# Substitutions in a minibinder against a B12-binding domain-containing protein

The target was a B12-binding domain-containing protein from Bacillaceae, and the site lay mostly on its helices and adjoining loops. Nothing was assayed; all structures and binding outcomes were computed.

Target sequence: MEQYAKQLTDALLSGDQDEAWEIIYGQHKHSANTLEIFEKLITKSMQRVGELWQNDEISVADEHLATTTCDFVLSRYRHQVSREVHPKIGRKAMFFCLENEQHFLGLKMAAIIFEEKGWETKLLGPNVPLEKGKESAEEWQPDVIGLSFTMINHAEKLSFYVKELESLTHSPAVFVGGRLLKYYDFTSHCSSKTTLLKELIDIEQWIPTLPFGEELNAR

Starting minibinder, 89 residues: MSEEEEREVEKEGEELEKAAKEGASYKEFGKARKALLRALAKTLGVEGEYDFDDKADIVKLVKKFVEKYDNSVFNKYEEYVFFGGLYPW

Predicted complex (target, then binder):
């Protein structure tokens, strides 16, 4: 894995979508699970890109190209998973970032993890105003809503999102992810029902604890 | 927050935004980031209490500032404090 993470870093930095895909898909075909690929390859390569920028070895334009290339590869990975996973468990998950939040690669990885476990998913993406997120959730009736935020000054806004979404009549379970959770406890901005996920592995551990679909709909 | 403190925070925030958008070297970007963080610490009266090379300390400082000064001029510059180098999840 470490050897392939270095190769992926180089492919991302050059914007080489085909090489980046071959590295990722080669590991997927060789029986590496998605979580291992996401943590040991994608996360490690993007952390290495950040380190290179911090050391003045690459420009911010190089970092942006790597991010854009990574986004493409993740979208292609998601499509591959959607073709491979046939059994659906009758549960739905919706994912979006708070208004004025632009970073959603983490939520895309989360969506793929859910899809691999047989969930139907809808990824709304970045910068979703609360009213629009609510409207979509009322229409589609997800059992789970995944939110992302990265700005400390959005913590009060996060509280409104959580409160309003958990109060929808179909009572979806809400989780919150984001880079800040490793450094500070945002429990006070959420309800006792809200799940704060610091890492992708936490999603895989959380999903089995959720009520089955009929129970969520009855609440 | 005094008008002088607000003006300093805005000035340092604008310099950081400019460094991020113009593709400044990480040294130049880091210099601008530390200048903004110093302005926050000075405004809070906590100069020297936080390590600007420690992400956890930076988060604590910013949270203290945002909680004390709701909807301040700083809010539009926060995204650049952690610009690059952070894992997206």
């Amino acid at each position: 894995m470490e050897q392939y993470a270095k190769q992926l870093t180089d492919a991302l930095l050059s914007g080489d979508q085909d090489e980046a895909w071959e590295i990722i898909y080669g590991q997927h075909k060789h029986s590496a699970n998605t979580l291992e690929i996401f943590e040991k390859l994608i996360t490690k390569s993007m952390q290495r890109v950040g380190e290179l920028w911090q050391n003045d070895e690459i420009s911010v334009a190089d970092e942006h190209l790597a991010t854009t290339t990574c986004d493409f590869v993740l979208s292609r990975y998601r499509h591959q998973v959607s073709r491979e996973v046939h059994p659906k468990i009758g549960r739905k998950a919706m994912f979006f970032c708070l208004e004025n939040e632009q970073h959603f690669l983490g939520l895309k990885m989360a969506a793929i993890i859910f899809e691999e476990k047989g969930w139907e998913t809808k990824l709304l993406g970045p910068n979703v105003p609360l009213e629009k997120g609510k409207e979509s959730a009322e229409e589609w009736q997800p059992d789970v809503i995944g939110l992302s935020f990265t700005m400390i000054n959005h913590a009060e806004k996060l509280s409104f999102y959580v409160k309003e979404l958990e109060s929808l009549t179909h009572s979806p379970a809400v989780f919150v992810g984001g880079r800040l959770l490793k450094y500070y406890d945002f429990t006070s901005h959420c309800s006792s029902k809200t799940t704060l996920l610091k890492e992708l592995i936490d999603i895989e551990q959380w999903i089995p604890t959720l009520p089955f679909g009929e129970e969520l709909n009855a609440r | 927050m005094s008008e002088e403190e607000e003006r300093e925070v805005e000035k340092e925030g604008e310099e950081l935004e400019k460094a991020a958008k113009e593709g400044a070297s990480y040294k130049e970007f880091g210099k601008a980031r530390k200048a903004l963080l110093r302005a926050l610490a000075k405004t809070l009266g906590v100069e020297g209490e936080y390590d600007f090379d420690d992400k956890a300390d930076i988060v604590k400082l910013v949270k203290k500032f945002v909680e004390k000064y709701d909807n301040s001029v700083f809010n539009k510059y926060e995204e650049y404090v952690f610009f690059g180098g952070l894992y997206p999840w």

Initially, binder helix 2 rested on target Trp53 and Gln54, while helices 3 and 4 covered target Met151, Ile152, Asn153, Tyr183 and Tyr184. Each trial was built on and compared with the reference, meaning the best design so far. Substitutions carried forward only when a variant became the reference.

## Trial 1: F29Y and E79K

Binder Phe29 lay against target Trp53, and binder Glu79 against target Met151. The variant was predicted to be on par with the reference. Both contacts persisted, suggesting room for a hydroxyl at 29 and little dependence on charge at 79.

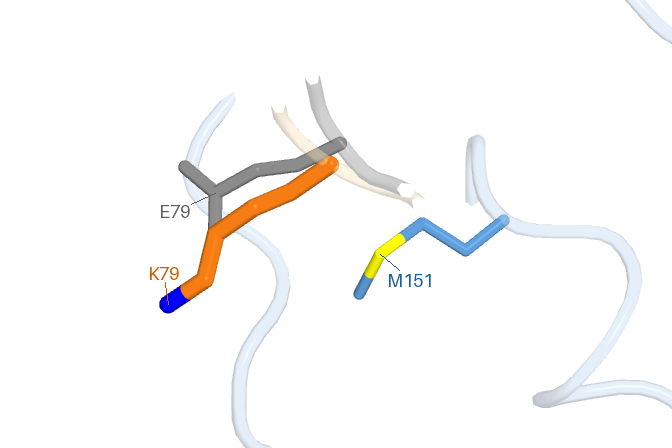
E79K beside target Met151, with the old side chain gray, the new one orange and target residues blue. Throughout, dashed lines are the polar contacts of just the one model drawn; the discussion ignores those that don't recur across predictions.

## Trial 2: A56L and K63M

Binder Ala56 grazed target Tyr183, while binder Lys63 rested on target Ile152 and Tyr184. Predicted affinity decreased. Leu56 packed against Tyr183, and Met63 additionally reached target Phe186, so the contacts did not explain the decline.

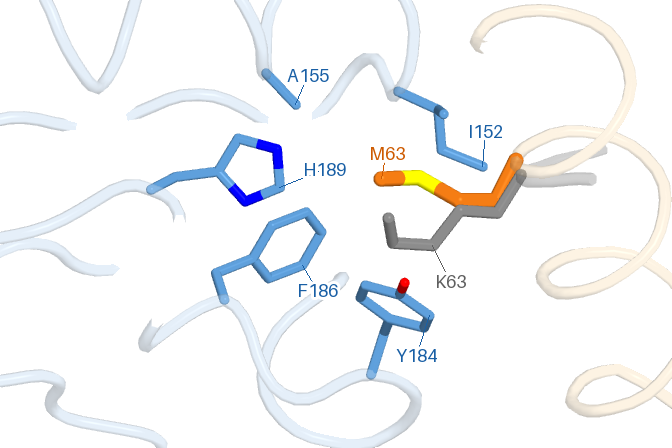
K63M with target Ile152, Tyr184 and Phe186.

## Trial 3: V62Y and F83Y

Binder Val62 touched target Ile152; binder Phe83 had no consistent partner. The pair was modelled as strongly affinity-reducing. No reliable bound arrangement emerged. Tyrosine may have been too bulky for the valine's place, though neither substitution was tested alone.

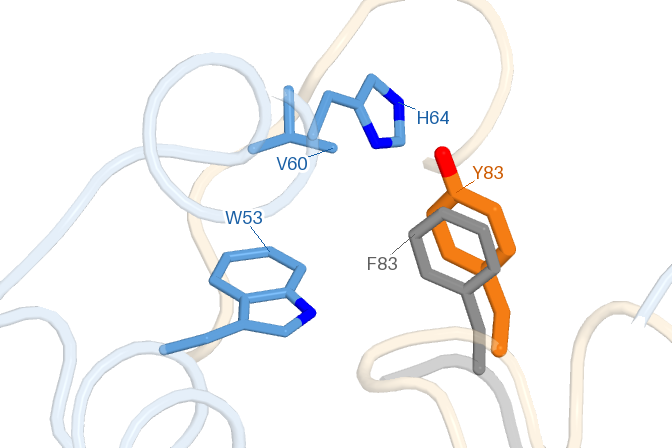
F83Y with target Trp53, Val60 and His64.

## Trial 4: K63E and N75E

Binder Lys63 contacted target Ile152 and Tyr184, and binder Asn75 made a backbone hydrogen bond to target Asn153. According to the model, these substitutions likely diminished binding. The binder could not be placed with confidence. Added negative charge near target Glu156 was one possible cause.

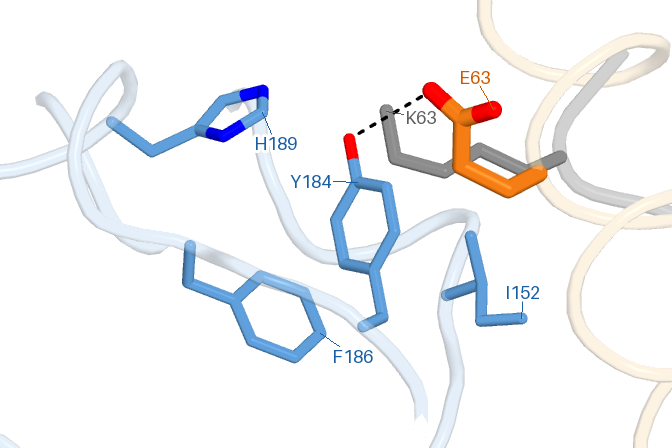
K63E with target Ile152, Tyr184 and His189.

## Trial 5: K55I and G85Y

Binder Lys55 leaned on target Tyr183, while binder Gly85 made no lasting contact. The substitutions made the design bind worse in the prediction. Ile55 retained Tyr183, and Tyr85 met target Gln54 and formed a backbone hydrogen bond to target Arg179. Those gains left the result unexplained.

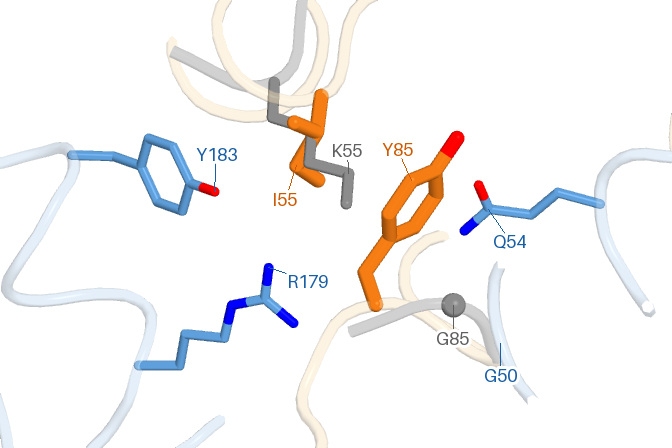
G85Y and K55I with target Gln54, Arg179 and Tyr183.

## Trial 6: S25T and K27N

Binder Ser25 and Lys27 both only brushed target Asp56. The computed result was essentially no change in binding. Thr25 and Asn27 stayed equally peripheral, suggesting that the lysine's charge had contributed little.

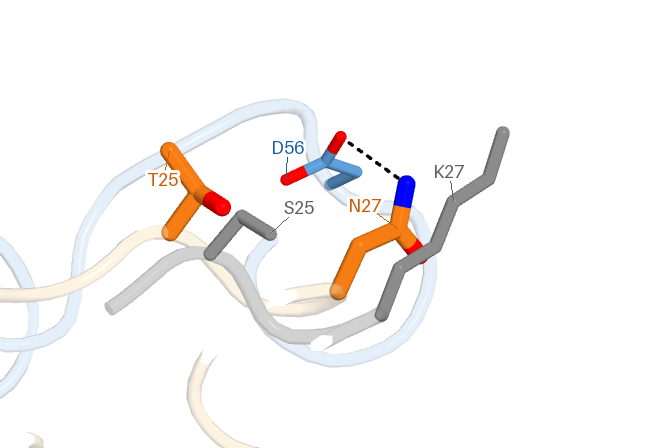
S25T and K27N near target Asp56.

## Trial 7: K27I and K63F

Binder Lys27 skimmed target Asp56, and binder Lys63 lay on target Ile152 and Tyr184. This variant was predicted to be a poorer binder than the reference. Ile27 remained marginal, while Phe63 added target His189. As with methionine, a large hydrophobic residue at 63 reached further without apparent benefit.

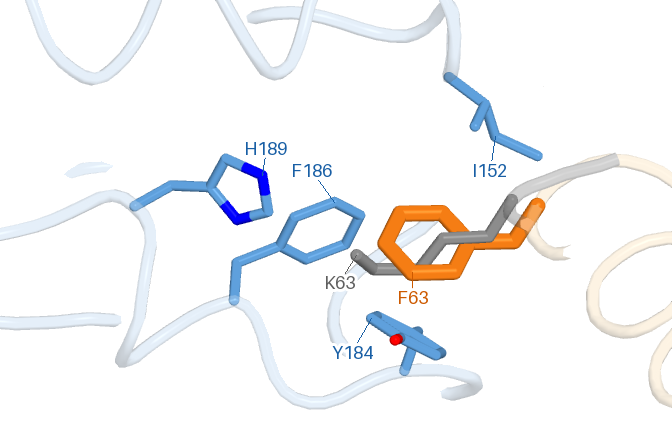
K63F with target Ile152, Tyr184 and His189.

## Trial 8: D70E and Y87M

Binder Asp70 sat near the like charge of target Glu156; binder Tyr87 lacked a stable contact. Affinity was expected to stay put. Glu70 had no regular partner, and Met87 only grazed target Arg179. Any relief of repulsion apparently mattered little.

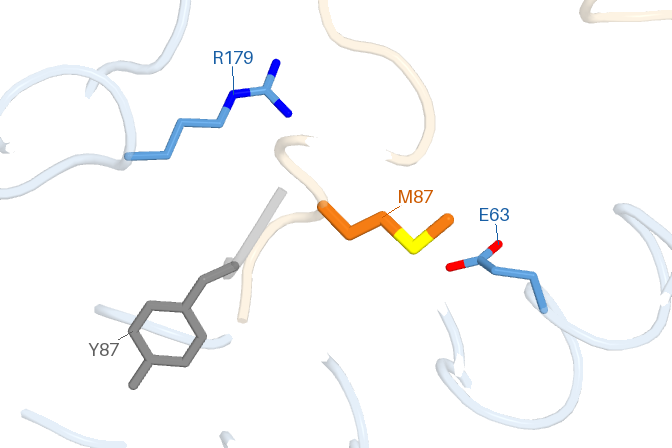
Y87M near target Glu63 and Arg179, with the old binder laid onto the new pose.

## Trial 9: F29L and F83N

Binder Phe29 touched target Trp53, whereas binder Phe83 was not steadily engaged. The pair was modelled as affinity-neutral. Leu29 kept the Trp53 contact and Asn83 stayed unengaged. With phenylalanine, tyrosine and leucine all tolerated, position 29 did not seem to require a ring.

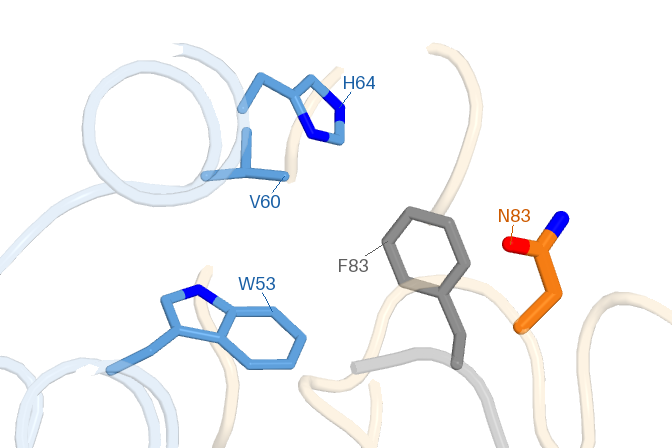
F83N with target Trp53, Val60 and His64.

## Trial 10: V66S and G84L

Binder Val66 packed against target Asn153, and binder Gly84 brushed target Trp53. The model indicated weaker binding. Ser66 only skimmed target Ile152 and Asn153, and Leu84 scarcely reached target Val60 and Glu63. Lost packing at 66 was a plausible cause, as was reduced loop flexibility.

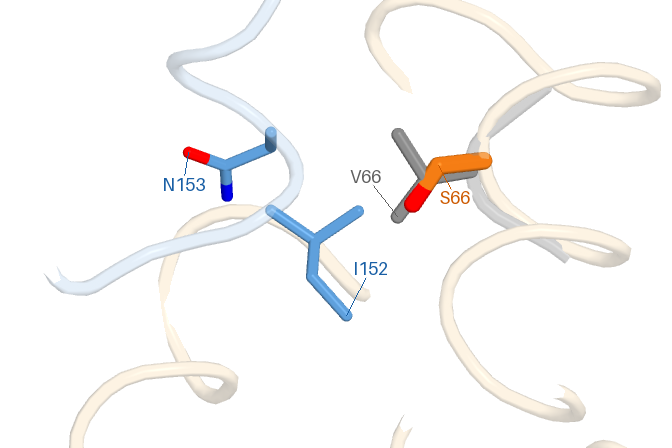
V66S with target Ile152 and Asn153.

## Trial 11: K63A and G85W

Binder Lys63 rested on target Ile152 and Tyr184, and binder Gly85 had no settled partner. These substitutions improved predicted binding, and the variant became the reference.

Ala63 kept both contacts, while Trp85 lay against target Tyr183. Binder Trp89 gained a hydrogen bond to the backbone of target Leu197, although binder Glu79 left target Met151. Alanine may have fitted where larger residues crowded, and tryptophan found an aromatic partner that Tyr85 had missed. Either could have supplied the gain.

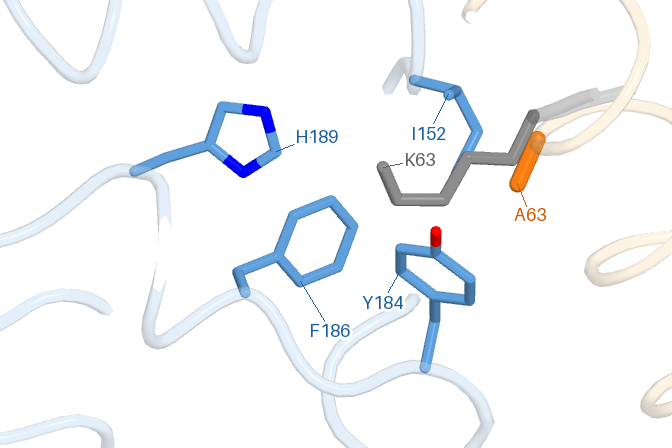
K63A with target Ile152, Tyr184 and Phe186.

## Trial 12: V66M and W89R

Binder Val66 touched target Ile152 and Asn153. The binder's terminal Trp89 nestled among target Gly106, Phe175, Gly177, Glu199, Leu200 and Ile203, hydrogen bonding to the backbone of Leu197 and Lys198. The computed result was a large loss of binding.

Met66 kept its partners, but Arg89 lay against target His103 instead, and the binder shifted. The likeliest explanation was that a charged side chain could not replace the indole in a largely hydrophobic pocket, though V66M may have contributed.

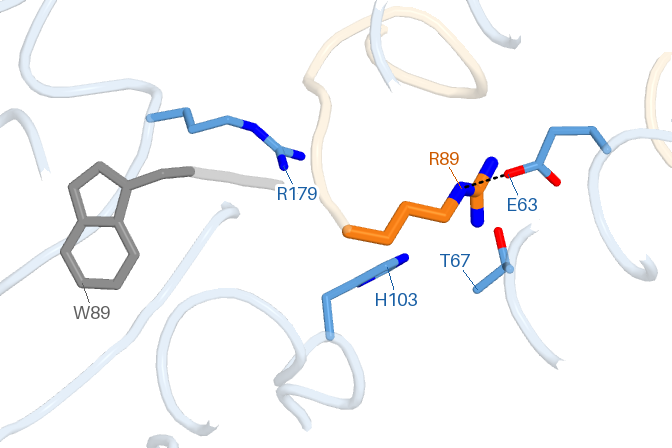
W89R near target Glu63, His103 and Arg179, with the old binder laid onto the new pose.

## Trial 13: N75Y and L86F

Binder Asn75 engaged target Asn153, and binder Leu86 touched target Val49, Gly50 and Glu63. The variant was predicted to bind less well than the reference. Tyr75 hydrogen bonded to target Glu156 but lacked the backbone bond to Asn153. Phe86 moved to target Met46, Gln47 and Leu105. Both rings may have traded away better-fitting interactions.

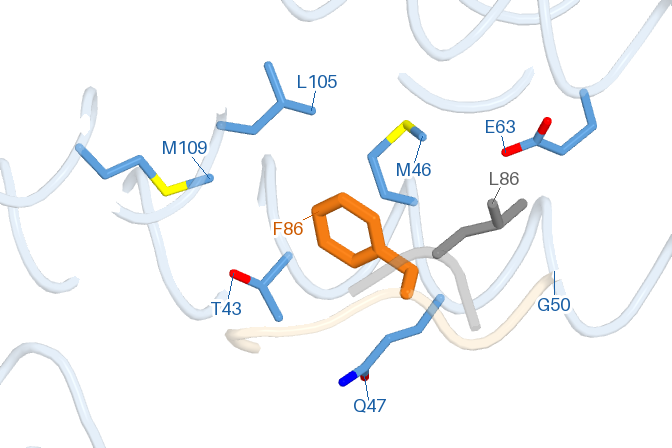
L86F with target Met46, Gln47, Glu63 and Leu105.

## Trial 14: L86N and Y87D

Binder Leu86 sat against target Val49, Gly50 and Glu63, while binder Tyr87 grazed target Gln47. Predicted affinity increased, making this the new reference.

Asn86 stayed on Gly50 and hydrogen bonded to Glu63, which a leucine side chain cannot do. Asp87 formed a salt bridge with target Lys182. Both plausibly suited this charged patch, but their contributions were not separated.

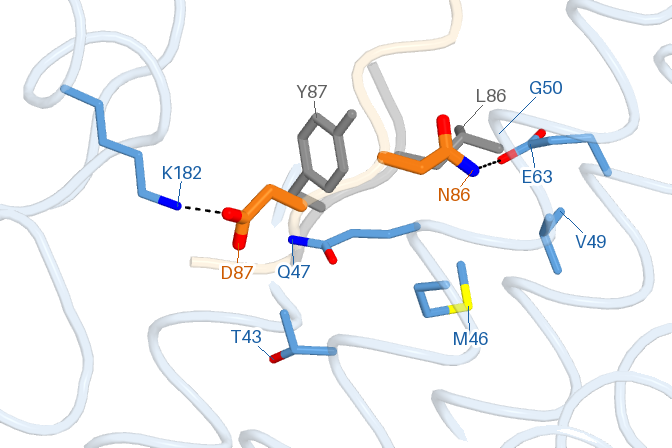
L86N and Y87D with target Gly50, Glu63 and Lys182.

## Trial 15: F82Y and F83M

In the reference, binder Phe82 touched target Leu180, and binder Phe83 touched target Trp53. The pair was modelled as affinity-enhancing and was carried forward. Tyr82 spanned target Met151, Arg179 and Leu180, while Met83 retained Trp53. Broader packing at 82 or a more adaptable side chain at 83 could have helped.

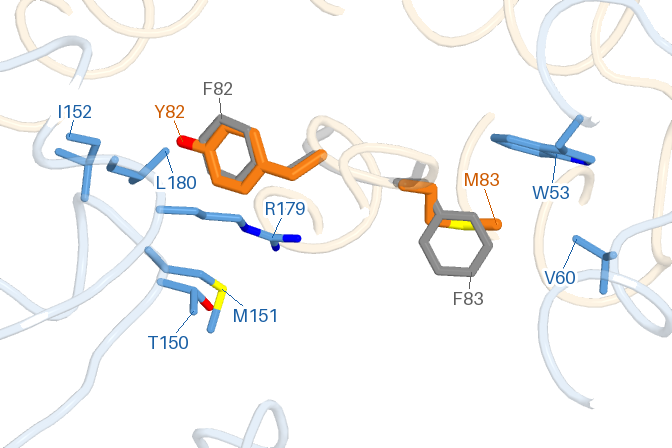
F82Y and F83M with target Trp53, Met151, Arg179 and Leu180.

## The resulting design and the target's preferences

The best design combined K63A, F82Y, F83M, G85W, L86N and Y87D. It was predicted to bind far better than the start, with a confidently modelled interface.

Final sequence: MSEEEEREVEKEGEELEKAAKEGASYKEFGKARKALLRALAKTLGVEGEYDFDDKADIVKLVAKFVEKYDNSVFNKYEEYVYMGWNDPW

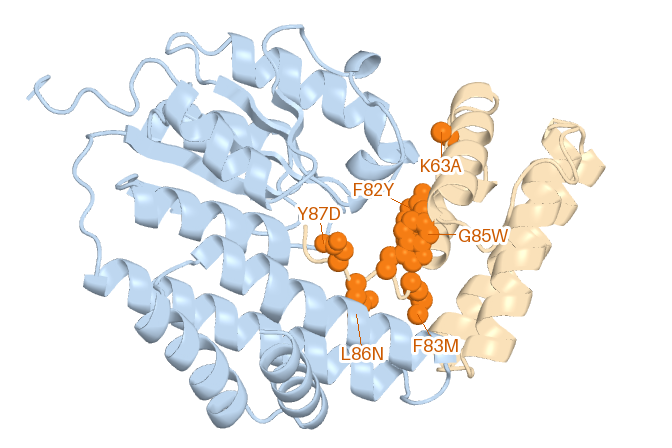
The final complex, with the target pale blue, the binder pale orange and side chains differing from the start as orange spheres.

The predictions favored a binder tail anchored by Trp89 in the pocket around target Phe175, Leu200 and Ile203. Just before it, they favored tryptophan at 85 against target Tyr183, a hydrogen-bond donor at 86 for target Glu63, and an acid at 87 for target Lys182, supported by binder Tyr82 and Met83. Because substitutions came in pairs, these individual preferences remained inferences.

Along the helices, the favored design put compact nonpolar residues at 62, 63 and 66 over target Ile152. It kept the hydrogen bonds from binder Asn75 and Glu78 to target Asn153, and covered target Trp53 with binder Tyr26 and a hydrophobic residue at 29.

The predictions argued against arginine at 89, tyrosine at 62, large hydrophobic or acidic residues at 63, and the replacements tried at 66 and 75. Extra contacts alone were a poor guide, since several variants gained them and still lost predicted affinity.